# Fitting a minibinder to an Enterococcus transcriptional regulator

The surface this binder covers is a short stretch of helix and the loop that follows it, where exposed valine and leucine side chains lie among lysines and aspartates. It belongs to a helix-turn-helix transcriptional regulator from Enterococcus, and the sequence used here may be just one domain of that protein.

Target: MNSLKKARIEKGLSQKEAAKGIGISYSLLVKLENGLRGASDKNKVKIALFYDSTVQDIFFENSITNGEGVAR

Starting minibinder, 84 residues: MDKELRSTEASSLLEAVKKNPELSKIGEELAKEMFKIKLTEEDKEELKKLIYKLVEIDESEIEKFKEIMEEIRKALERMKKRQQ

Computed backbone of the complex, before any changes:
Amino acid sequence: MNSLKKARIEKGLSQKEAAKGIGISYSLLVKLENGLRGASDKNKVKIALFYDSTVQDIFFENSITNGEGVAR
Amino acid sequence: MDKELRSTEASSLLEAVKKNPELSKIGEELAKEMFKIKLTEEDKEELKKLIYKLVEIDESEIEKFKEIMEEIRKALERMKKRQQ
């Protein structure tokens, strides 16, 4: 699950509700969450503002989150 | 050492104007001012609305970008003054 989808689920929103709040089409949001299209710079900012987050946190898909590390 | 404060408002402003070097320089100055101010939730909402206006402007309308960025500067001055 990518960071864009996680932000929506954490807010408890459907894709239709989130798209309306962000100000983009439902079809576009579905494509963005499924990795089928990249977001424009304009839409990245709109999405980050809606979720009270940053473009880096939402669209930086670095898989730093992993399970649990092993302590030594 | 100075902290890397990451805020919705500062990062979104810089992203909104990143394609124009002159506007980016102004954006960096405004972001620095934001970090000097303890923003309330109301301040954050005001700044988010102004940044949303920036992203709705066509890239060719540099004068409109400057107008909104000046609105942001004035808002930051009010917020800073209220805390002093």
């Amino acid at each position: 699950m990518n960071s864009l989808k996680k932000a929506r689920i954490e807010k408890g929103l459907s894709q239709k509700e989130a798209a309306k709040g962000i100000g983009i089409s439902y079809s576009l949001l579905v494509k963005l969450e499924n990795g089928l299209r990249g977001a424009s710079d304009k839409n990245k900012v709109k999405i980050a503002l809606f979720y009270d987050s940053t473009v880096q946190d939402i669209f930086f898909e670095n898989s730093i989150t992993n399970g649990e590390g092993v302590a030594r | 050492m100075d902290k890397e404060l990451r805020s919705t408002e500062a990062s979104s402003l810089l992203e909104a104007v990143k394609k124009n070097p002159e506007l980016s320089k102004i954006g960096e100055e405004l972001a620095k001012e934001m970090f000097k101010i303890k923003l309330t939730e109301e301040d954050k909402e005001e700044l988010k609305k102004l940044i949303y206006k920036l992203v709705e402007i066509d890239e060719s309308e540099i004068e409109k970008f400057k107008e909104i960025m000046e609105e942001i500067r004035k808002a930051l001055e009010r917020m800073k003054k209220r805390q002093q």

The binder's first and third helices meet over the target's Val45 and Leu49, with target Asp41, Lys42, Lys46 and Asp52 forming a charged rim. Each candidate is compared with the parent sequence, meaning the best design up to that point. All structures and binding effects here come from calculation, not experiment.

## 1. Glu15Lys

Glu15, in the binder's first helix, rests against target Val45 and Val55, near the similarly charged Asp41. With lysine there, predicted affinity is about the same, and the parent sequence stays. Lys15 keeps both valine contacts and forms a salt bridge with target Glu61, while binder Tyr52 gains a hydrogen bond to the backbone of target Lys46. The cost of partly burying a charge may offset these gains.

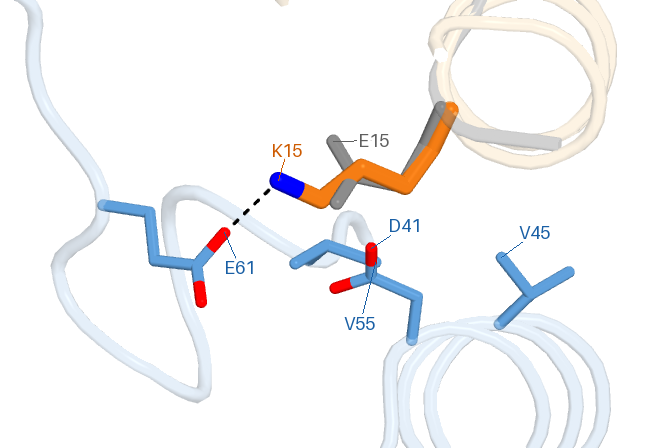
Glu15Lys, with the old side chain in gray, the new one in orange, and target Asp41, Val45, Val55 and Glu61 in blue. Throughout, dashed lines are the polar contacts of just the one model drawn; the text counts only contacts that most of the models share.

## 2. Tyr52Phe and Glu56Pro

In the binder's third helix, Tyr52 lies against target Lys46 and Leu49, and Glu56 forms salt bridges with Lys42 and Lys46. Replacing both makes the modelled interaction much weaker. The binder can no longer be placed reliably on the target. Proline removes a charge and may distort the helix, but neither substitution is tested alone.

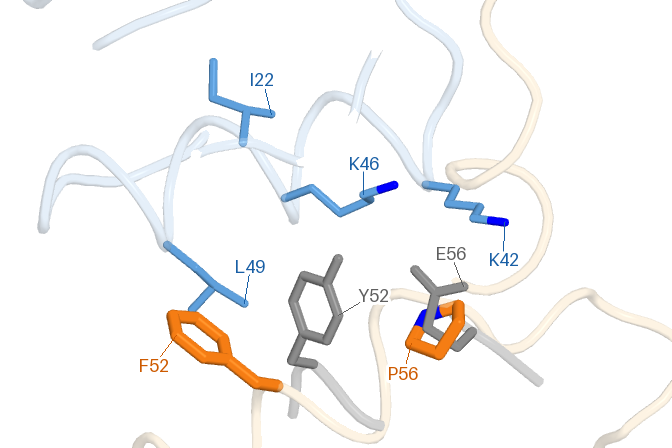
Tyr52Phe and Glu56Pro, overlaid on the parent's pose, with target Ile22, Lys42, Lys46 and Leu49.

## 3. Ile51Met and Glu56Arg

Binder Ile51 touches target Leu49, while Glu56 pairs with the two target lysines. This candidate is predicted to diminish binding sharply, and it yields no trustworthy complex. Repulsion between arginine and the lysines is plausible, though the methionine could also contribute.

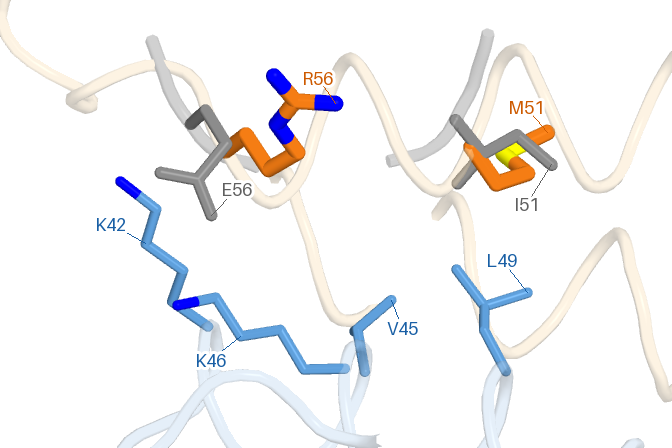
Ile51Met and Glu56Arg beside target Lys42, Val45, Lys46 and Leu49.

## 4. Ile51Leu

Here Ile51, the binder residue against target Leu49, changes alone. Predicted affinity holds level, so the substitution is not adopted. Leucine makes the same contact, and binder Tyr52 picks up a hydrogen bond to the target's Lys46 backbone. The site seems to accept either of these equally sized hydrophobic groups.

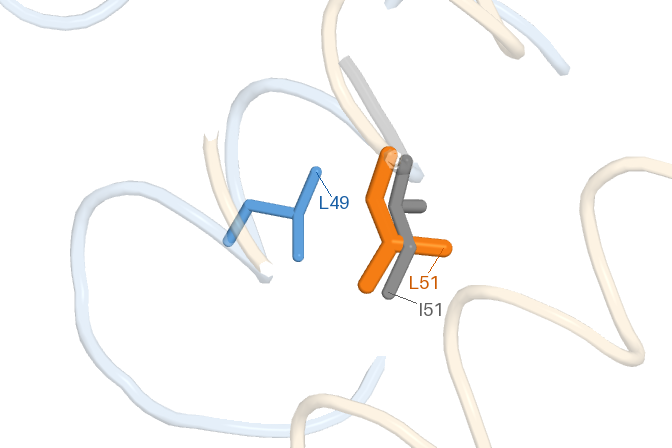
Ile51Leu next to target Leu49, with the old binder overlaid on the new pose.

## 5. Val55Gln

The binder's own Val55 sits against target Val45 and Lys46. Glutamine at this position gives a far lower predicted affinity, with no dependable binding arrangement. A longer, polar side chain probably fits poorly where the third helix approaches the target so closely.

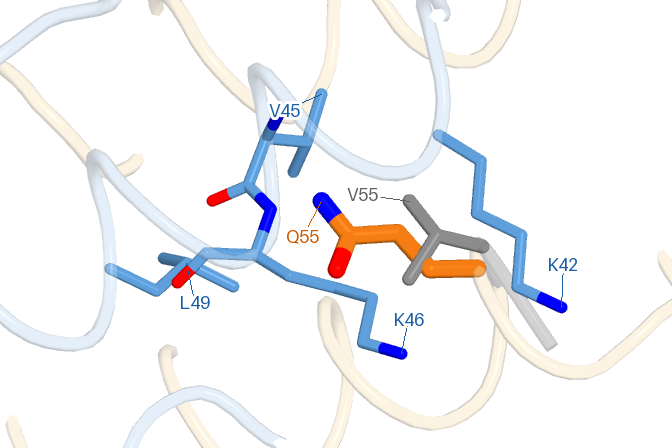
Binder Val55Gln, superimposed on the parent's pose, with target Lys42, Val45, Lys46 and Leu49.

## 6. Glu15Arg and Glu56Arg

Two binder glutamates become arginines: Glu15, which touches target Val45 and Val55, and Glu56, the partner of target Lys42 and Lys46. The modelled interaction gets far weaker, and the binder's position becomes uncertain. Glu56Arg is shared with candidate 3, which again suggests charge repulsion without isolating it.

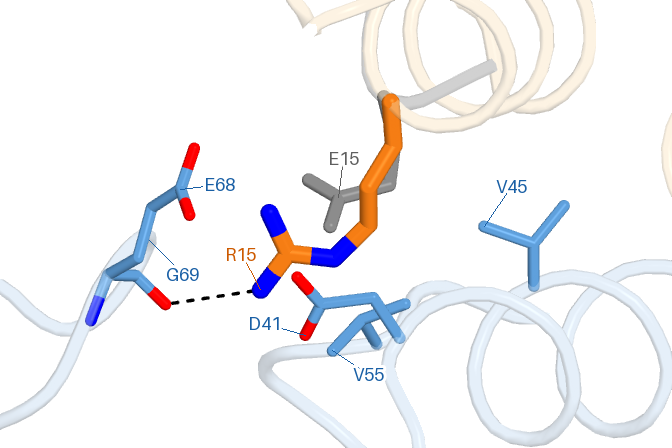
Glu15Arg with target Asp41, Val45, Val55, Glu68 and Gly69.

## 7. Tyr52Ile

This substitution removes the binder's aromatic ring from target Lys46 and Leu49. Predicted binding is essentially unchanged, and tyrosine stays. Ile52 reaches only Leu49, and binder Thr8 stops resting against target Ser53. The contacts do not explain why these losses cost so little.

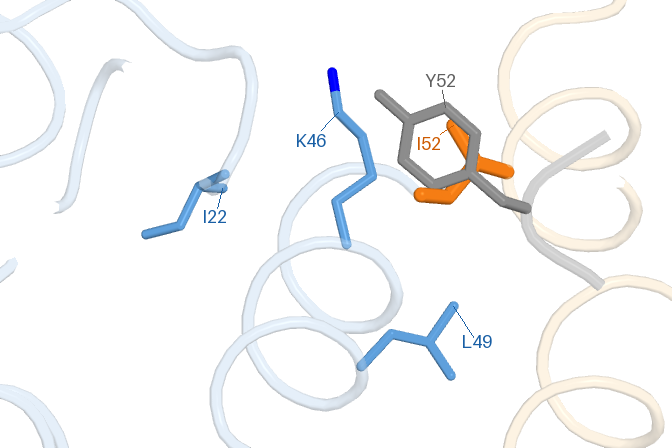
Tyr52Ile near target Ile22, Lys46 and Leu49.

## 8. Lys18Glu

Lys18, in the loop after the binder's first helix, leans on target Asp41 and forms a salt bridge with it. Reversing the charge is predicted to diminish binding. Glu18 has no lasting contact with the target, and although binder Tyr52 gains the hydrogen bond to the target's Lys46 backbone, the lost charge pair probably matters more.

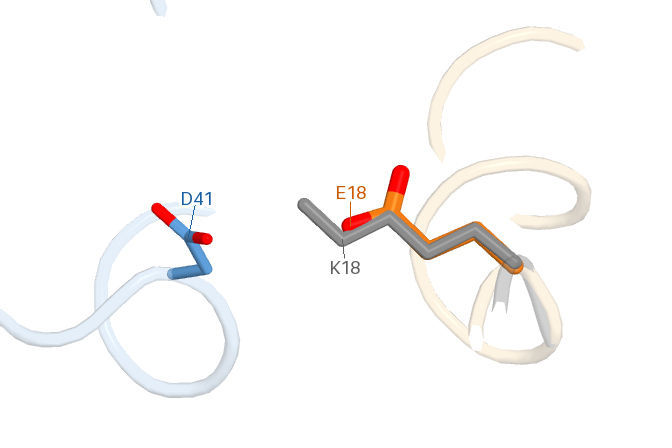
Lys18Glu and target Asp41, with the old binder superimposed on the new pose.

## 9. Glu15Gln and Val55Ala

Both binder residues touch target Val45. Glu15 also meets target Val55 and lies near Asp41, while binder Val55 meets target Lys46. The modelled interaction gets stronger, and this candidate becomes the parent sequence.

Gln15 keeps both valine contacts without placing a negative charge by Asp41. Ala55 keeps its neighbors and adds target Lys42, which also forms a hydrogen bond with the backbone of binder Ile57. Less repulsion, a closer approach of the third helix, or both could account for the gain.

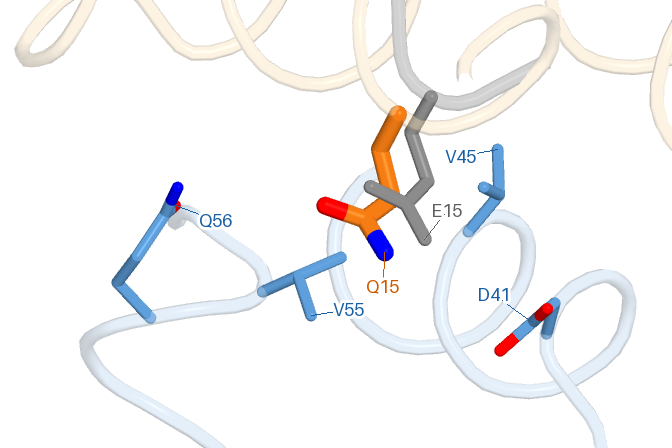
Glu15Gln among target Asp41, Val45, Val55 and Gln56.

## 10. Ser11Ala

Ser11, in the binder's first helix, lies against Thr54 in the target's loop. Predicted affinity is lower with alanine, which only grazes Thr54. Nearby, binder Thr8 loses its contact with target Leu49 and its hydrogen bonds to the backbone of Asp52 and Ser53. The serine hydroxyl may help seat this whole end of the helix.

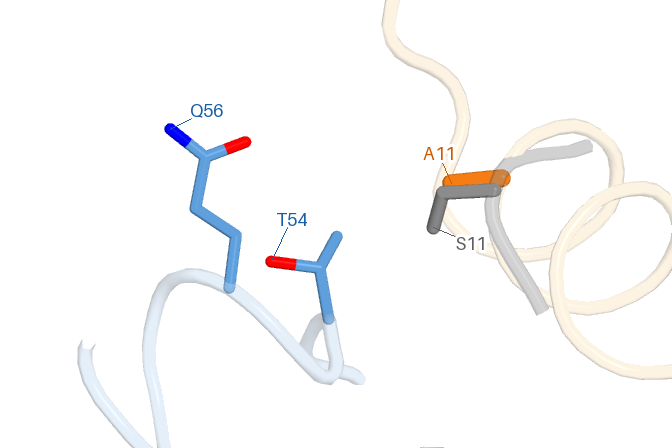
Ser11Ala beside target Thr54 and Gln56.

## 11. Ser12Ala

The next binder residue, Ser12, touches target Leu49. Alanine here is predicted to boost binding and is carried forward. It still touches Leu49, so the likely benefit is chemical: a methyl group suits a hydrophobic neighbor better than a hydroxyl does, and alanine also favors helix formation.

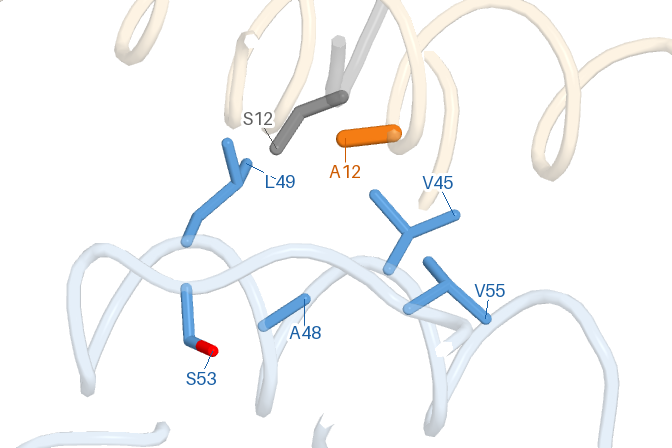
Ser12Ala with target Val45, Ala48, Leu49, Ser53 and Val55.

## 12. Tyr52Ile in the current parent sequence

Binder Tyr52 still rests on target Lys46 and Leu49, and now also forms a hydrogen bond with the backbone of target Ile22. With isoleucine, predicted affinity is much lower.

Ile52 touches Lys46 and Leu49 but cannot make that bond. The binder's first helix suffers too: Thr8 no longer packs against target Ser53, Ser11 loses a hydrogen bond to the target's Val55 backbone, and Gln15 loses contact with target Lys44. Since the same substitution is neutral in candidate 7, the intervening changes appear to have produced a fit that depends on tyrosine.

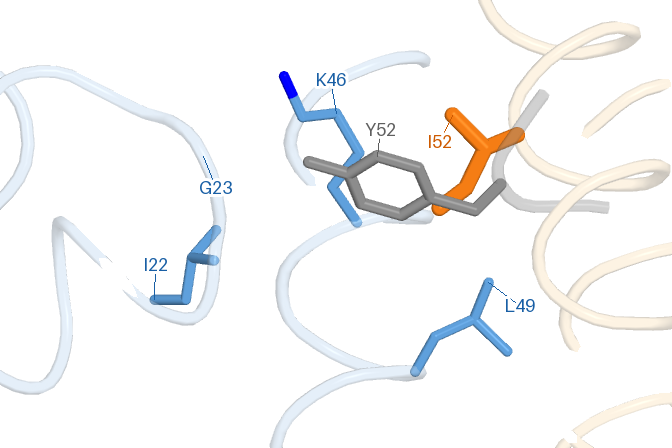
Tyr52Ile with target Ile22, Gly23, Lys46 and Leu49.

## 13. Leu5Phe

Leu5, in a loop near the binder's N terminus, has no consistent target partner. Phenylalanine leaves the modelled interaction about as strong as before and is not kept. The ring just brushes target Thr54 and Gln56, probably too lightly to matter.

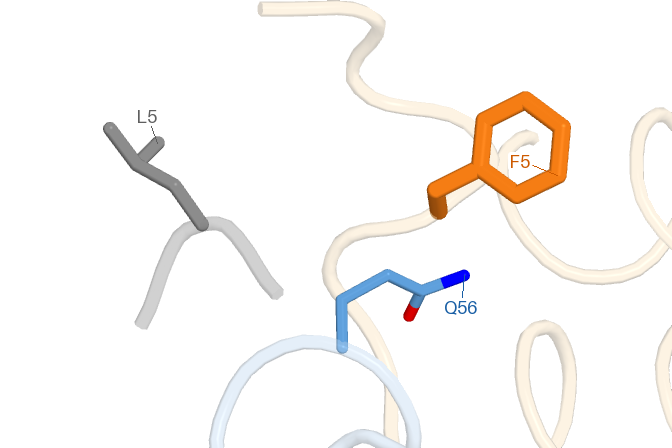
Leu5Phe near target Gln56, with the old binder overlaid on the new pose.

## 14. Ser60Lys

Ser60 sits in the loop after the binder's third helix, without a stable target contact. Predicted affinity shows no real change, and serine remains. The lysine finds no partner either, presumably staying in solvent.

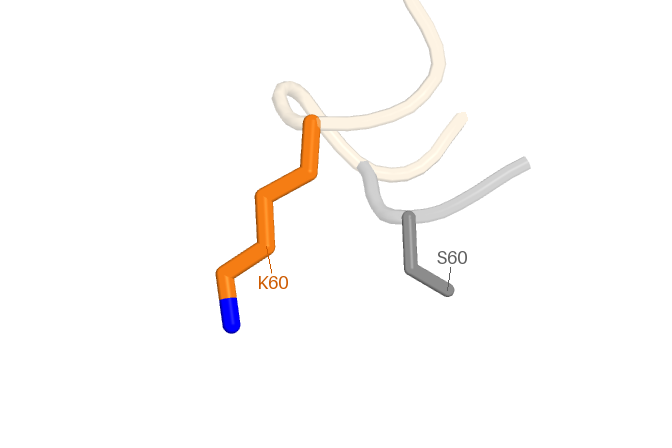
Ser60Lys, with no target residue near enough to show.

## 15. Lys18Arg

Binder Lys18 contacts target Asp41 through both packing and a salt bridge. Predicted affinity is higher with arginine, which joins the parent sequence. Arg18 makes the same kinds of contact, so these alone do not explain the gain. Its broad guanidinium group may engage the carboxylate with better geometry.

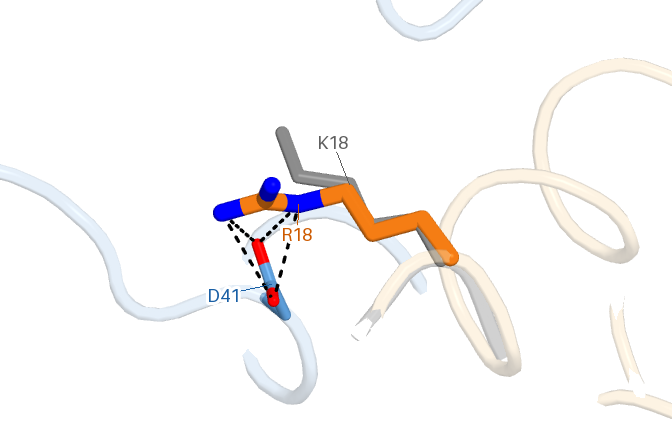
Lys18Arg beside target Asp41.

## 16. Thr8Pro and Glu67Lys

Binder Thr8 touches target Leu49, Asp52 and Ser53 and forms hydrogen bonds with the backbone of the latter two. Glu67, in the binder's fourth helix, has no regular target contact. Together, the substitutions make the modelled interaction weaker, and neither is kept.

Pro8 still touches Asp52 and Ser53 but loses Leu49 and the hydrogen bonds. Binder Tyr52 also loses Leu49, and binder Ile57 its backbone bond to target Lys42. Lys67 stays out of the interface, so proline, which cannot donate a hydrogen bond, is the likelier cause, though it is not tested alone.

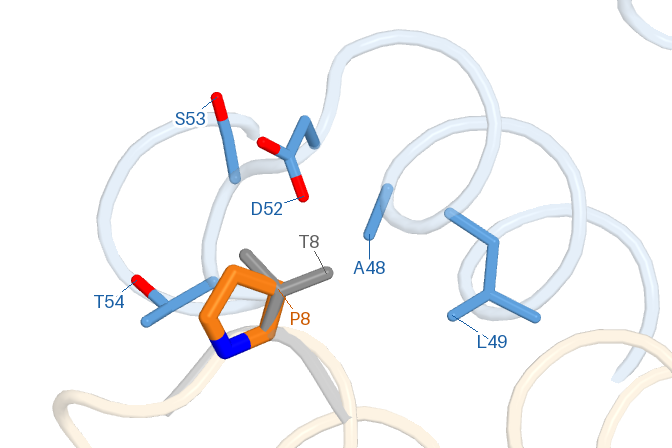
Thr8Pro with target Ala48, Leu49, Asp52, Ser53 and Thr54.

## The resulting design

Candidate 15 is the best overall. It carries Ser12Ala, Glu15Gln, Lys18Arg and Val55Ala, and its predicted affinity is far higher than that of the starting design, with a confidently modelled interface.

Final sequence: MDKELRSTEASALLQAVRKNPELSKIGEELAKEMFKIKLTEEDKEELKKLIYKLAEIDESEIEKFKEIMEEIRKALERMKKRQQ

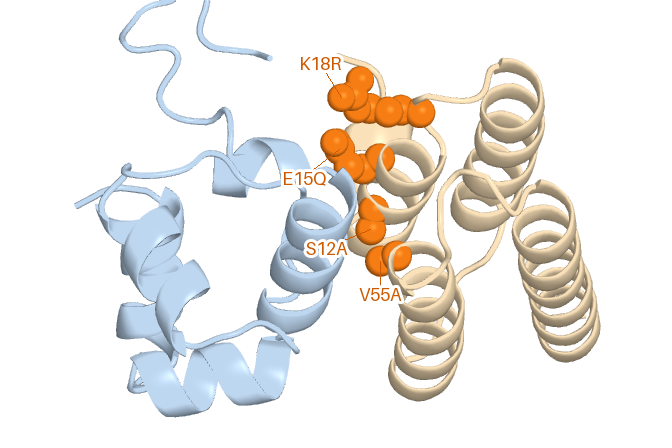
The whole final complex, with the target in pale blue, the binder in pale orange, and side chains that differ from the start as orange spheres.

## What this target wants from a binder

Over the target's Val45 and Leu49, the predictions favor a close, largely nonpolar fit: alanine at binder position 12, isoleucine or leucine at 51, and alanine at 55 together with neutral glutamine at 15. Around that center they favor hydroxyl-bearing residues that bond to the target's backbone, namely binder Thr8, Ser11 and, in the refined interface, Tyr52.

At the rim, the models favor positive charge facing the target's aspartates. Arginine does best at binder position 18 and, along with Lys19, pairs with target Asp41, while binder Lys48 pairs with target Asp52.

The predictions argue against an acid at binder position 18, glutamine at 55 and, less certainly, proline at 8. Proline or arginine at 56 also calls for caution, although neither is tested alone and the Glu56 salt bridges are absent from the final interface. The substitutions tried at peripheral positions 5 and 60 make little predicted difference.